# Ranking minibinder variants against SUS1

The target was the transcription and mRNA export factor SUS1.

Target sequence: MDDAEKHQCKIVIDEKLVRTGEKDKLKEYLRLRLVESGWRDKLKAHCKEVVKAKGTSNASIDELIKEITPQARAMVPENIKAELHSRIRRFLNESET

Starting binder sequence: NNLLNSSDKIMDIVNEIIESNKDEFLILVRIIVLIILIKMGAPGKKKLKKELKEAKKELKKEL

This is the structural model for those sequences.
């Protein structure tokens, strides 16, 4: 229940995902689903507004990324997050029988 | 039962996959920012196109 126990359990699961290559598969799934979901088009529209407000002469790539990334994370569809969760759970159940 | 209370820990890992600094997600955001800067006429187009090419290459490698 405390934070130390939560951290240890997460490390064990994460290590299993990394060791087996499953984490790499999950990352590739996320990339493909984001491209297919229209997430990129919605994010492009937001990026245009941010750049327009700052002006192209004053825009730093790193500053823009820092400003845009929180919204980009919020735009990740919940069904994609749910599928990642389901894939991890299924993987862990299959490894335990 | 063997992975008791795993649901919360699994969601934390999902969020980390999405939030990781060197993960595919951040690379995608960088690519989009670069494309917009080039399209909107930001100074240094040659450098921006070079950085875009490198970011796309990094996305393929993802390590």
């Amino acid at each position: 229940m405390d934070d130390a126990e939560k951290h240890q359990c997460k490390i064990v699961i994460d290590e299993k995902l990394v060791r087996t290559g499953e984490k790499d598969k999950l990352k590739e799934y996320l990339r493909l689903r984001l491209v297919e979901s229209g997430w990129r088009d919605k994010l492009k529209a937001h990026c245009k507004e941010v750049v327009k407000a700052k002006g192209t002469s004053n825009a730093s790539i790193d500053e823009l990324i820092k400003e845009i990334t929180p919204q980009a994370r919020a735009m990740v569809p919940e069904n994609i997050k749910a599928e990642l969760h389901s894939r991890i759970r299924r993987f862990l159940n299959e490894s335990e029988t | 039962n063997n992975l008791l209370n795993s649901s919360d820990k699994i969601m934390d890992i999902v969020n980390e996959i999405i939030e990781s600094n060197k993960d595919e997600f951040l690379i995608l955001v960088r690519i989009i920012v670069l494309i917009i800067l080039i399209k909107m006429g930001a100074p240094g187009k040659k450098k921006l196109k070079k950085e875009l090419k490198e970011a796309k290459k990094e996305l393929k490698k993802e390590l």

All structures and binding outcomes described here were computed, not measured.

Candidate 1. The binder mutations L3V and I17V ranked about level with the starting design. In the first helix, I17 had rested against target L26, while the shorter valine only grazed target K27 and L30. Position 3, in the opening loop, lost a marginal contact with target E96. The starting design remained the best design so far.

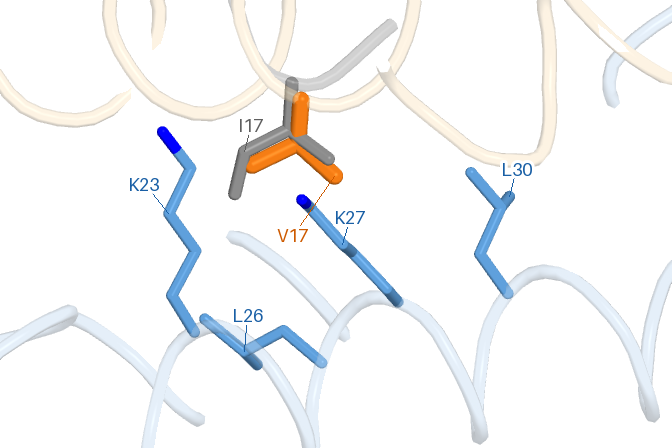
I17V beside target K23, L26, K27 and L30, with the old side chain gray, the new one orange and target residues blue. The close-ups each come from a single predicted structure, whose polar contacts are dashed; the discussion ignores those that don't recur across predictions.

Candidate 2. I13R and I18V, both in the first helix, left the ranking essentially unchanged. Arginine kept the contacts with target K10 and I13 but lost target L17 and put a positive charge near that lysine, whose salt bridge to binder E16 disappeared. V18 held target V76 but no longer reached K81. New contacts from the binder's opening loop may have compensated.

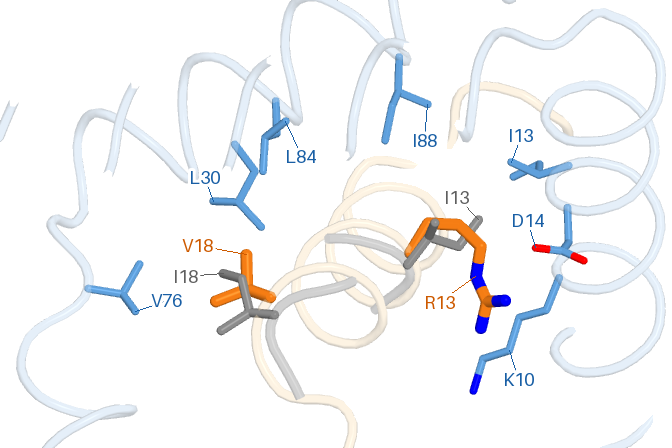
I13R and I18V among target K10, I13, D14 and V76.

Candidate 3. With I10M and A42L, the design ranked lower. In the first helix, I10 had nestled among target H85, I88, R89 and L92, while A42, in the loop after the second helix, had brushed target T56. The new complex could not be modelled reliably, so no contacts explained the drop.

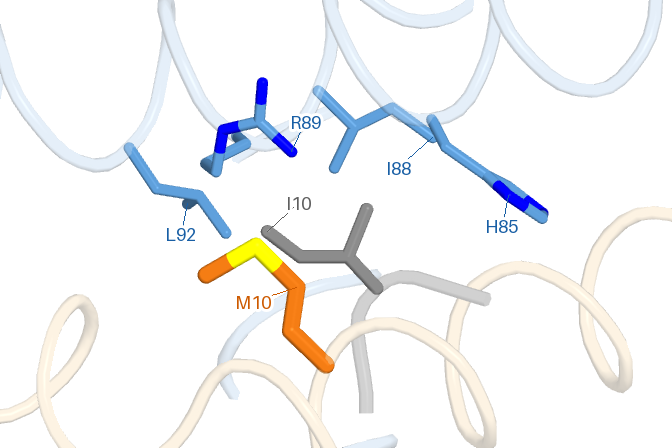
I10M with target H85, I88, R89 and L92.

Candidate 4. Pairing I10M with N15Q gave about the same rank as the start. Methionine gave up the isoleucine's packing for a faint contact with target I13, and binder S7 lost its hydrogen bonds to target H85. Position 15 merely traded a light touch on target K81 for one on H85. Tolerance of I10M here suggested that the previous drop involved A42L, alone or in combination.

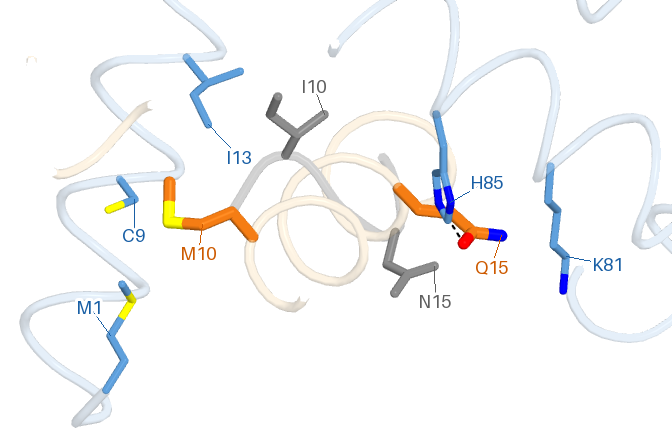
I10M and N15Q near target I13, K81 and H85, with the old binder laid onto the new pose.

Candidate 5. E51R, in the third helix, made no real difference to the rank. Arginine lay against target I61, which glutamate had scarcely reached. Several second-helix residues gained packing, though binder L37 lost target V51, and the rearrangement brought no predicted advantage.

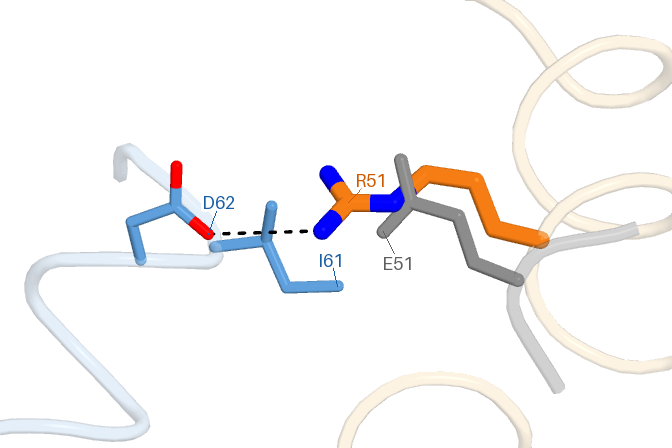
E51R near target I61 and D62, with the old binder superimposed on the new pose.

Candidate 6. N2I with I36K also ranked alongside the start. In the second helix, I36 had met target K44, C47, K48 and V51; lysine retained only K48 and V51. Its long hydrocarbon stem may have partly stood in for isoleucine. Binder position 2 lost only a glancing contact with target E96.

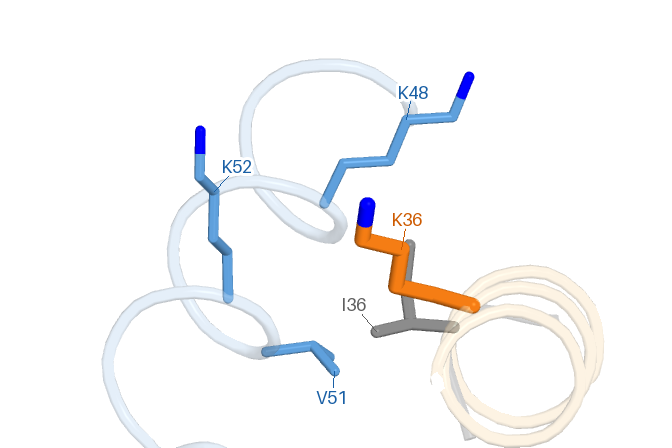
I36K beside target K48, V51 and K52, with the old binder overlaid on the new pose.

Candidate 7. The rank held steady with L34Q. This second-helix leucine had leaned on target I61, which the polar glutamine hardly touched. Binder L37 picked up that contact, perhaps covering the loss.

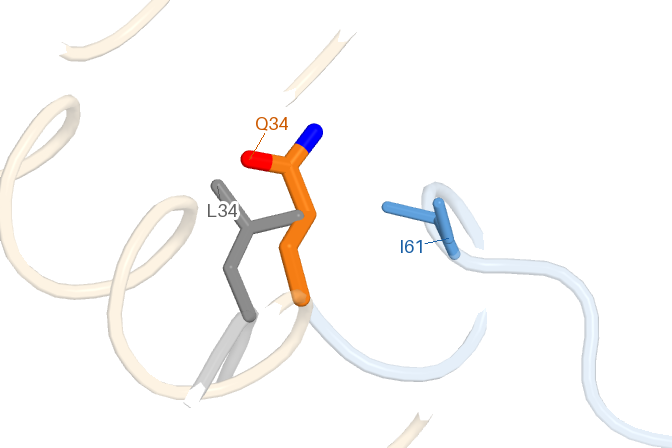
L34Q next to target I61.

Candidate 8. L3W and I13K together ranked neither clearly higher nor lower. Tryptophan gave the opening loop packing against target C9, V12 and I13. Binder K13 formed a salt bridge with target D14 but sat near the like charge of target K23, and binder E16 lost its bridge to target K10. Gains and losses may have cancelled, and the start was still the best design so far.

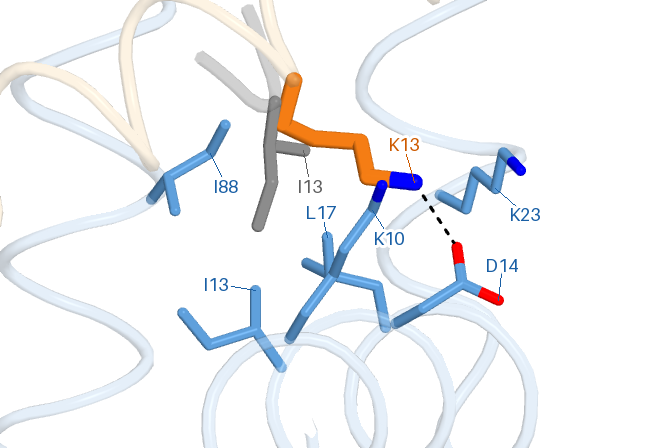
I13K among target K10, D14, L17 and K23.

Candidate 9. L26P ranked higher and was carried forward. Leucine had only skimmed target I65 and T69, whereas proline settled against T69. Further along, binder V29 gained target I68 and binder L37 shifted from target V51 and L64 to T56 and I61, while binder L48 lost target I61. Proline is often tolerated near a helix's beginning, and its compact ring may have seated the second helix better.

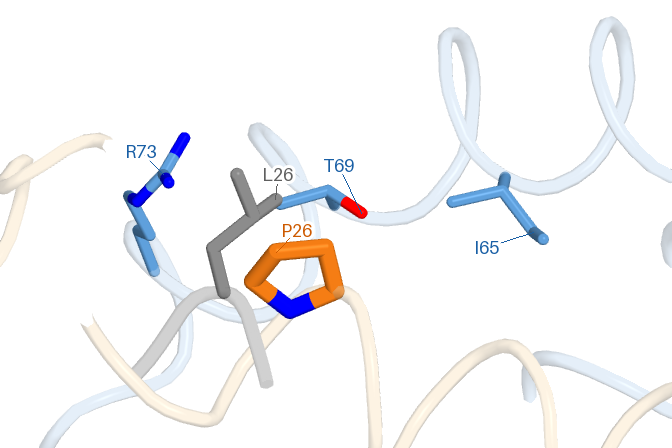
L26P with target I65, T69 and R73.

Candidate 10. Adding L3S and S20W produced a design that ranked lower than the proline variant. Position 3 had no lasting contact before or after. At the end of the first helix, tryptophan pressed against target K27, which serine had barely reached. These contacts did not explain the decline, although the large ring may have been awkward there.

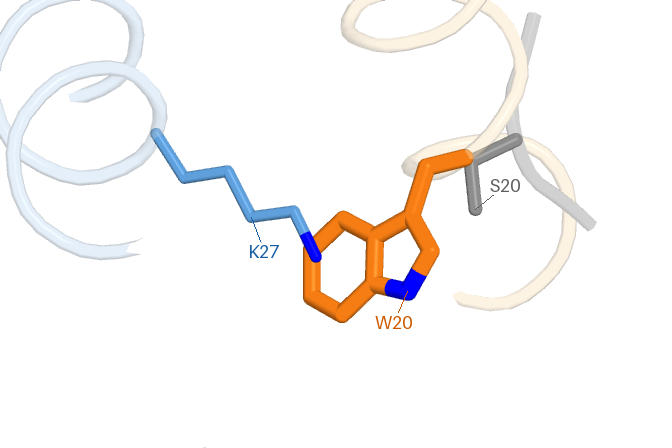
S20W beside target K27.

Candidate 11. E24F and E62L moved the design higher, and both joined L26P in the best design so far. Early in the second helix, E24 had been making only slight contact with target R31; phenylalanine spread across target R31, L34, V35 and W39. In the third helix, the previously unengaged position 62 gained a backbone hydrogen bond to target R31, and binder N21 also hydrogen-bonded to that arginine. An aromatic ring plausibly suited this largely hydrophobic patch better than a carboxylate, but neither mutation was tested alone.

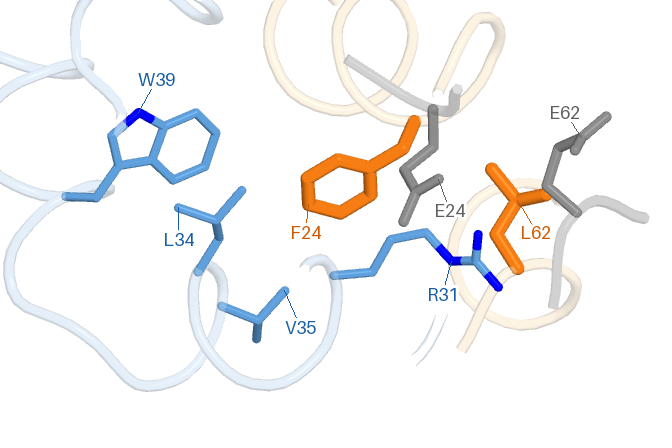
E24F and E62L with target R31, L34, V35 and W39.

Candidate 12. N5L ranked on a par with the best design so far and was not kept. The loop asparagine had no stable partner, and leucine only brushed target R89 and L92, probably burying too little surface to matter.

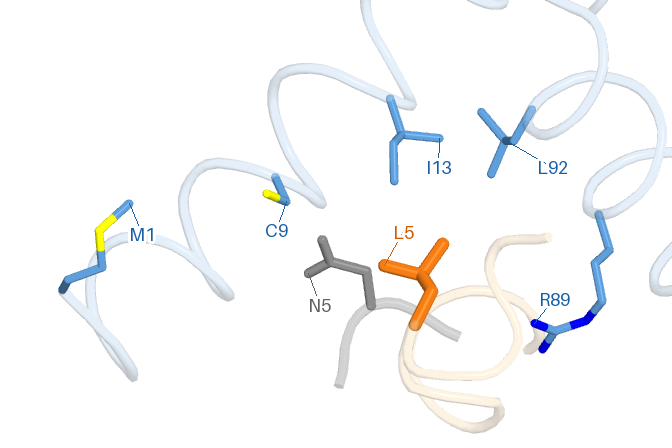
N5L near target C9, I13, R89 and L92.

Candidate 13. S7N and L37E left the rank about where it was. In the first helix, N7 preserved the backbone hydrogen bond to target H85, while the other hydrogen bond moved to target R89. In the second, glutamate loosened the leucine's packing on target T56 and I61, but binder V33 gained I61, possibly making up for it.

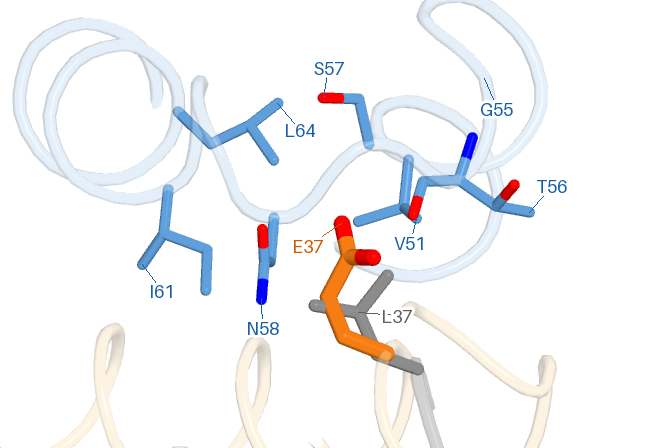
L37E among target V51, T56, I61 and L64.

Candidate 14. The design carrying N2S and N21L ranked far lower. Position 2 had no steady partner in either form. In the loop between the first two helices, L21 still lay against target K27 and R31 and added L30, but it could not make asparagine's hydrogen bond to R31. Binder L63 also lost target V35. The missing polar link was the likeliest cause, though N21L was not isolated.

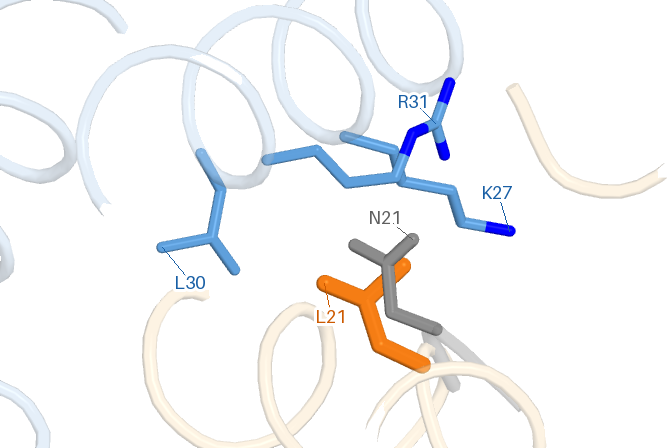
N21L beside target K27, L30 and R31.

Candidate 15. K9G with L28M ranked higher, and the pair entered the best design so far. Glycine removed a first-helix contact with target K6. In the second helix, methionine kept leucine's contact with target W39 and extended to R40, while binder S20 gained a backbone hydrogen bond to target K27. The benefit could have come from separating two positive charges, from methionine's flexible reach, or from both.

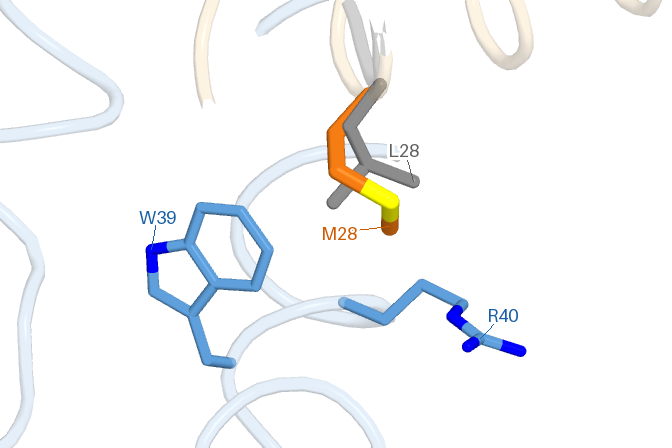
L28M with target W39 and R40.

Candidate 16. N5E and I17F sent the design far lower. Position 5 remained unengaged. Binder I17 had rested on target L26 and K27, and phenylalanine additionally reached K23, L30 and L84. However, binder I13 lost target I88, binder I18 lost target L30, and binder E16 lost its salt bridge to target K23. The ring may have won its contacts by displacing its neighbours, although an effect of N5E could not be excluded.

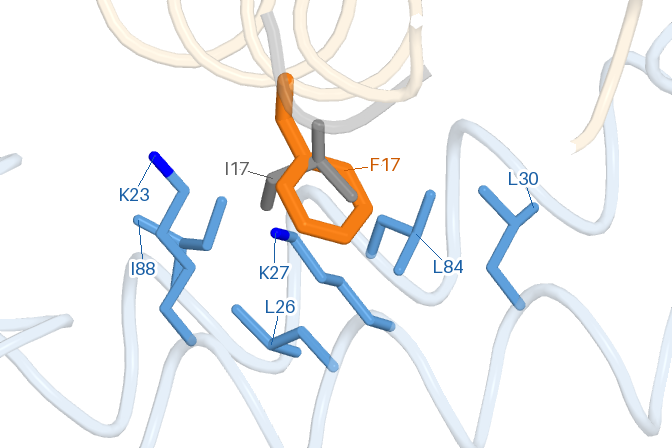
I17F among target K23, L26, K27, L30 and L84.

Candidate 17. V14A roughly tied with the best design so far and was set aside. In the first helix, valine had touched target K81, L84 and H85, while alanine kept only L84. Binder I17 also came against target L84, perhaps filling some of the vacated space.

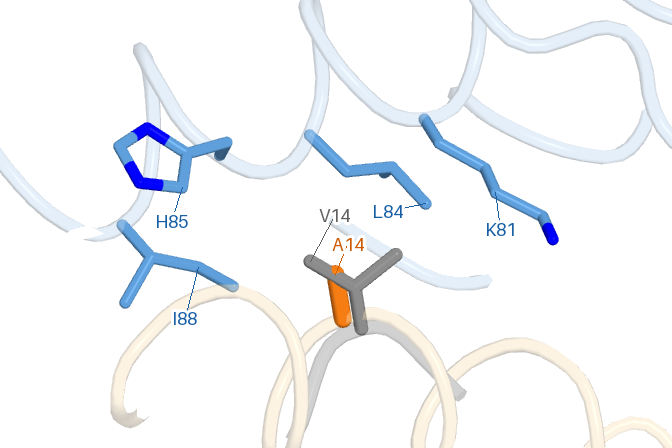
V14A with target K81, L84, H85 and I88.

Candidate 18. F25I combined with A42Q ranked far lower. In the second helix, isoleucine retained target L34, W39, A72 and R73 but lost the ring's contact with V76. Q42 only grazed target T56, where alanine had by now been sitting snugly. The salt bridge from binder E19 to target R73 and the backbone hydrogen bond from binder S20 to target K27 also vanished. Losing the ring, enlarging the loop residue, or both could have been responsible.

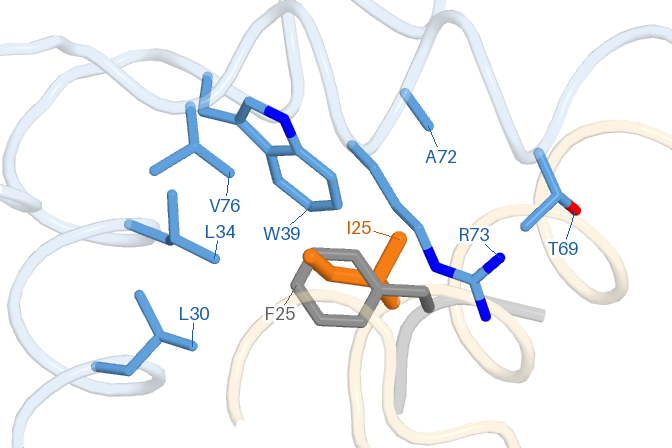
F25I among target L34, W39, A72, R73 and V76.

The best design overall was candidate 15, which carried K9G, E24F, L26P, L28M and E62L. It ranked far higher than the start, and its interface was predicted with confidence.

Final binder sequence: NNLLNSSDGIMDIVNEIIESNKDFFPIMVRIIVLIILIKMGAPGKKKLKKELKEAKKELKKLL

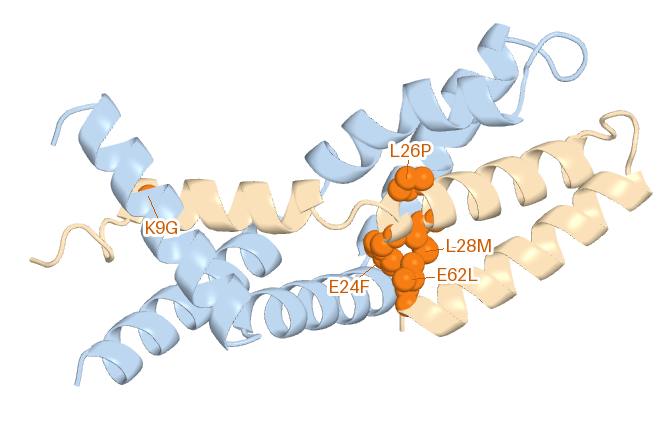
The final complex, with the target pale blue, the binder pale orange and side chains that differ from the start as orange spheres.

Against SUS1, the predictions favored a hydrophobic face on the binder's second helix: aromatic F24 and F25 around target L34 and W39, compact P26 on target T69, and flexible M28 by target W39 and R40. Binder V29, I32, V33 and I36 continued that face. Only proline's benefit was isolated; F24 came with L62, and M28 with G9. On the first helix, the favored design used aliphatic I10, I13, V14, I17 and I18, with acidic E16 and E19 facing target K23 and R73. In the following loop, polar N21 supplied a hydrogen bond to target R31.

The predictions argued against bulky rings at binder positions 17 and 20, leucine at 21, loss of the ring at 25, and larger residues at 42, although each warning came from paired mutations. Positions 14, 34, 36 and 37 tolerated the substitutions tried. Extra packing alone often brought no higher rank, and the favored design combined it with intact polar links around the turn between the first two helices.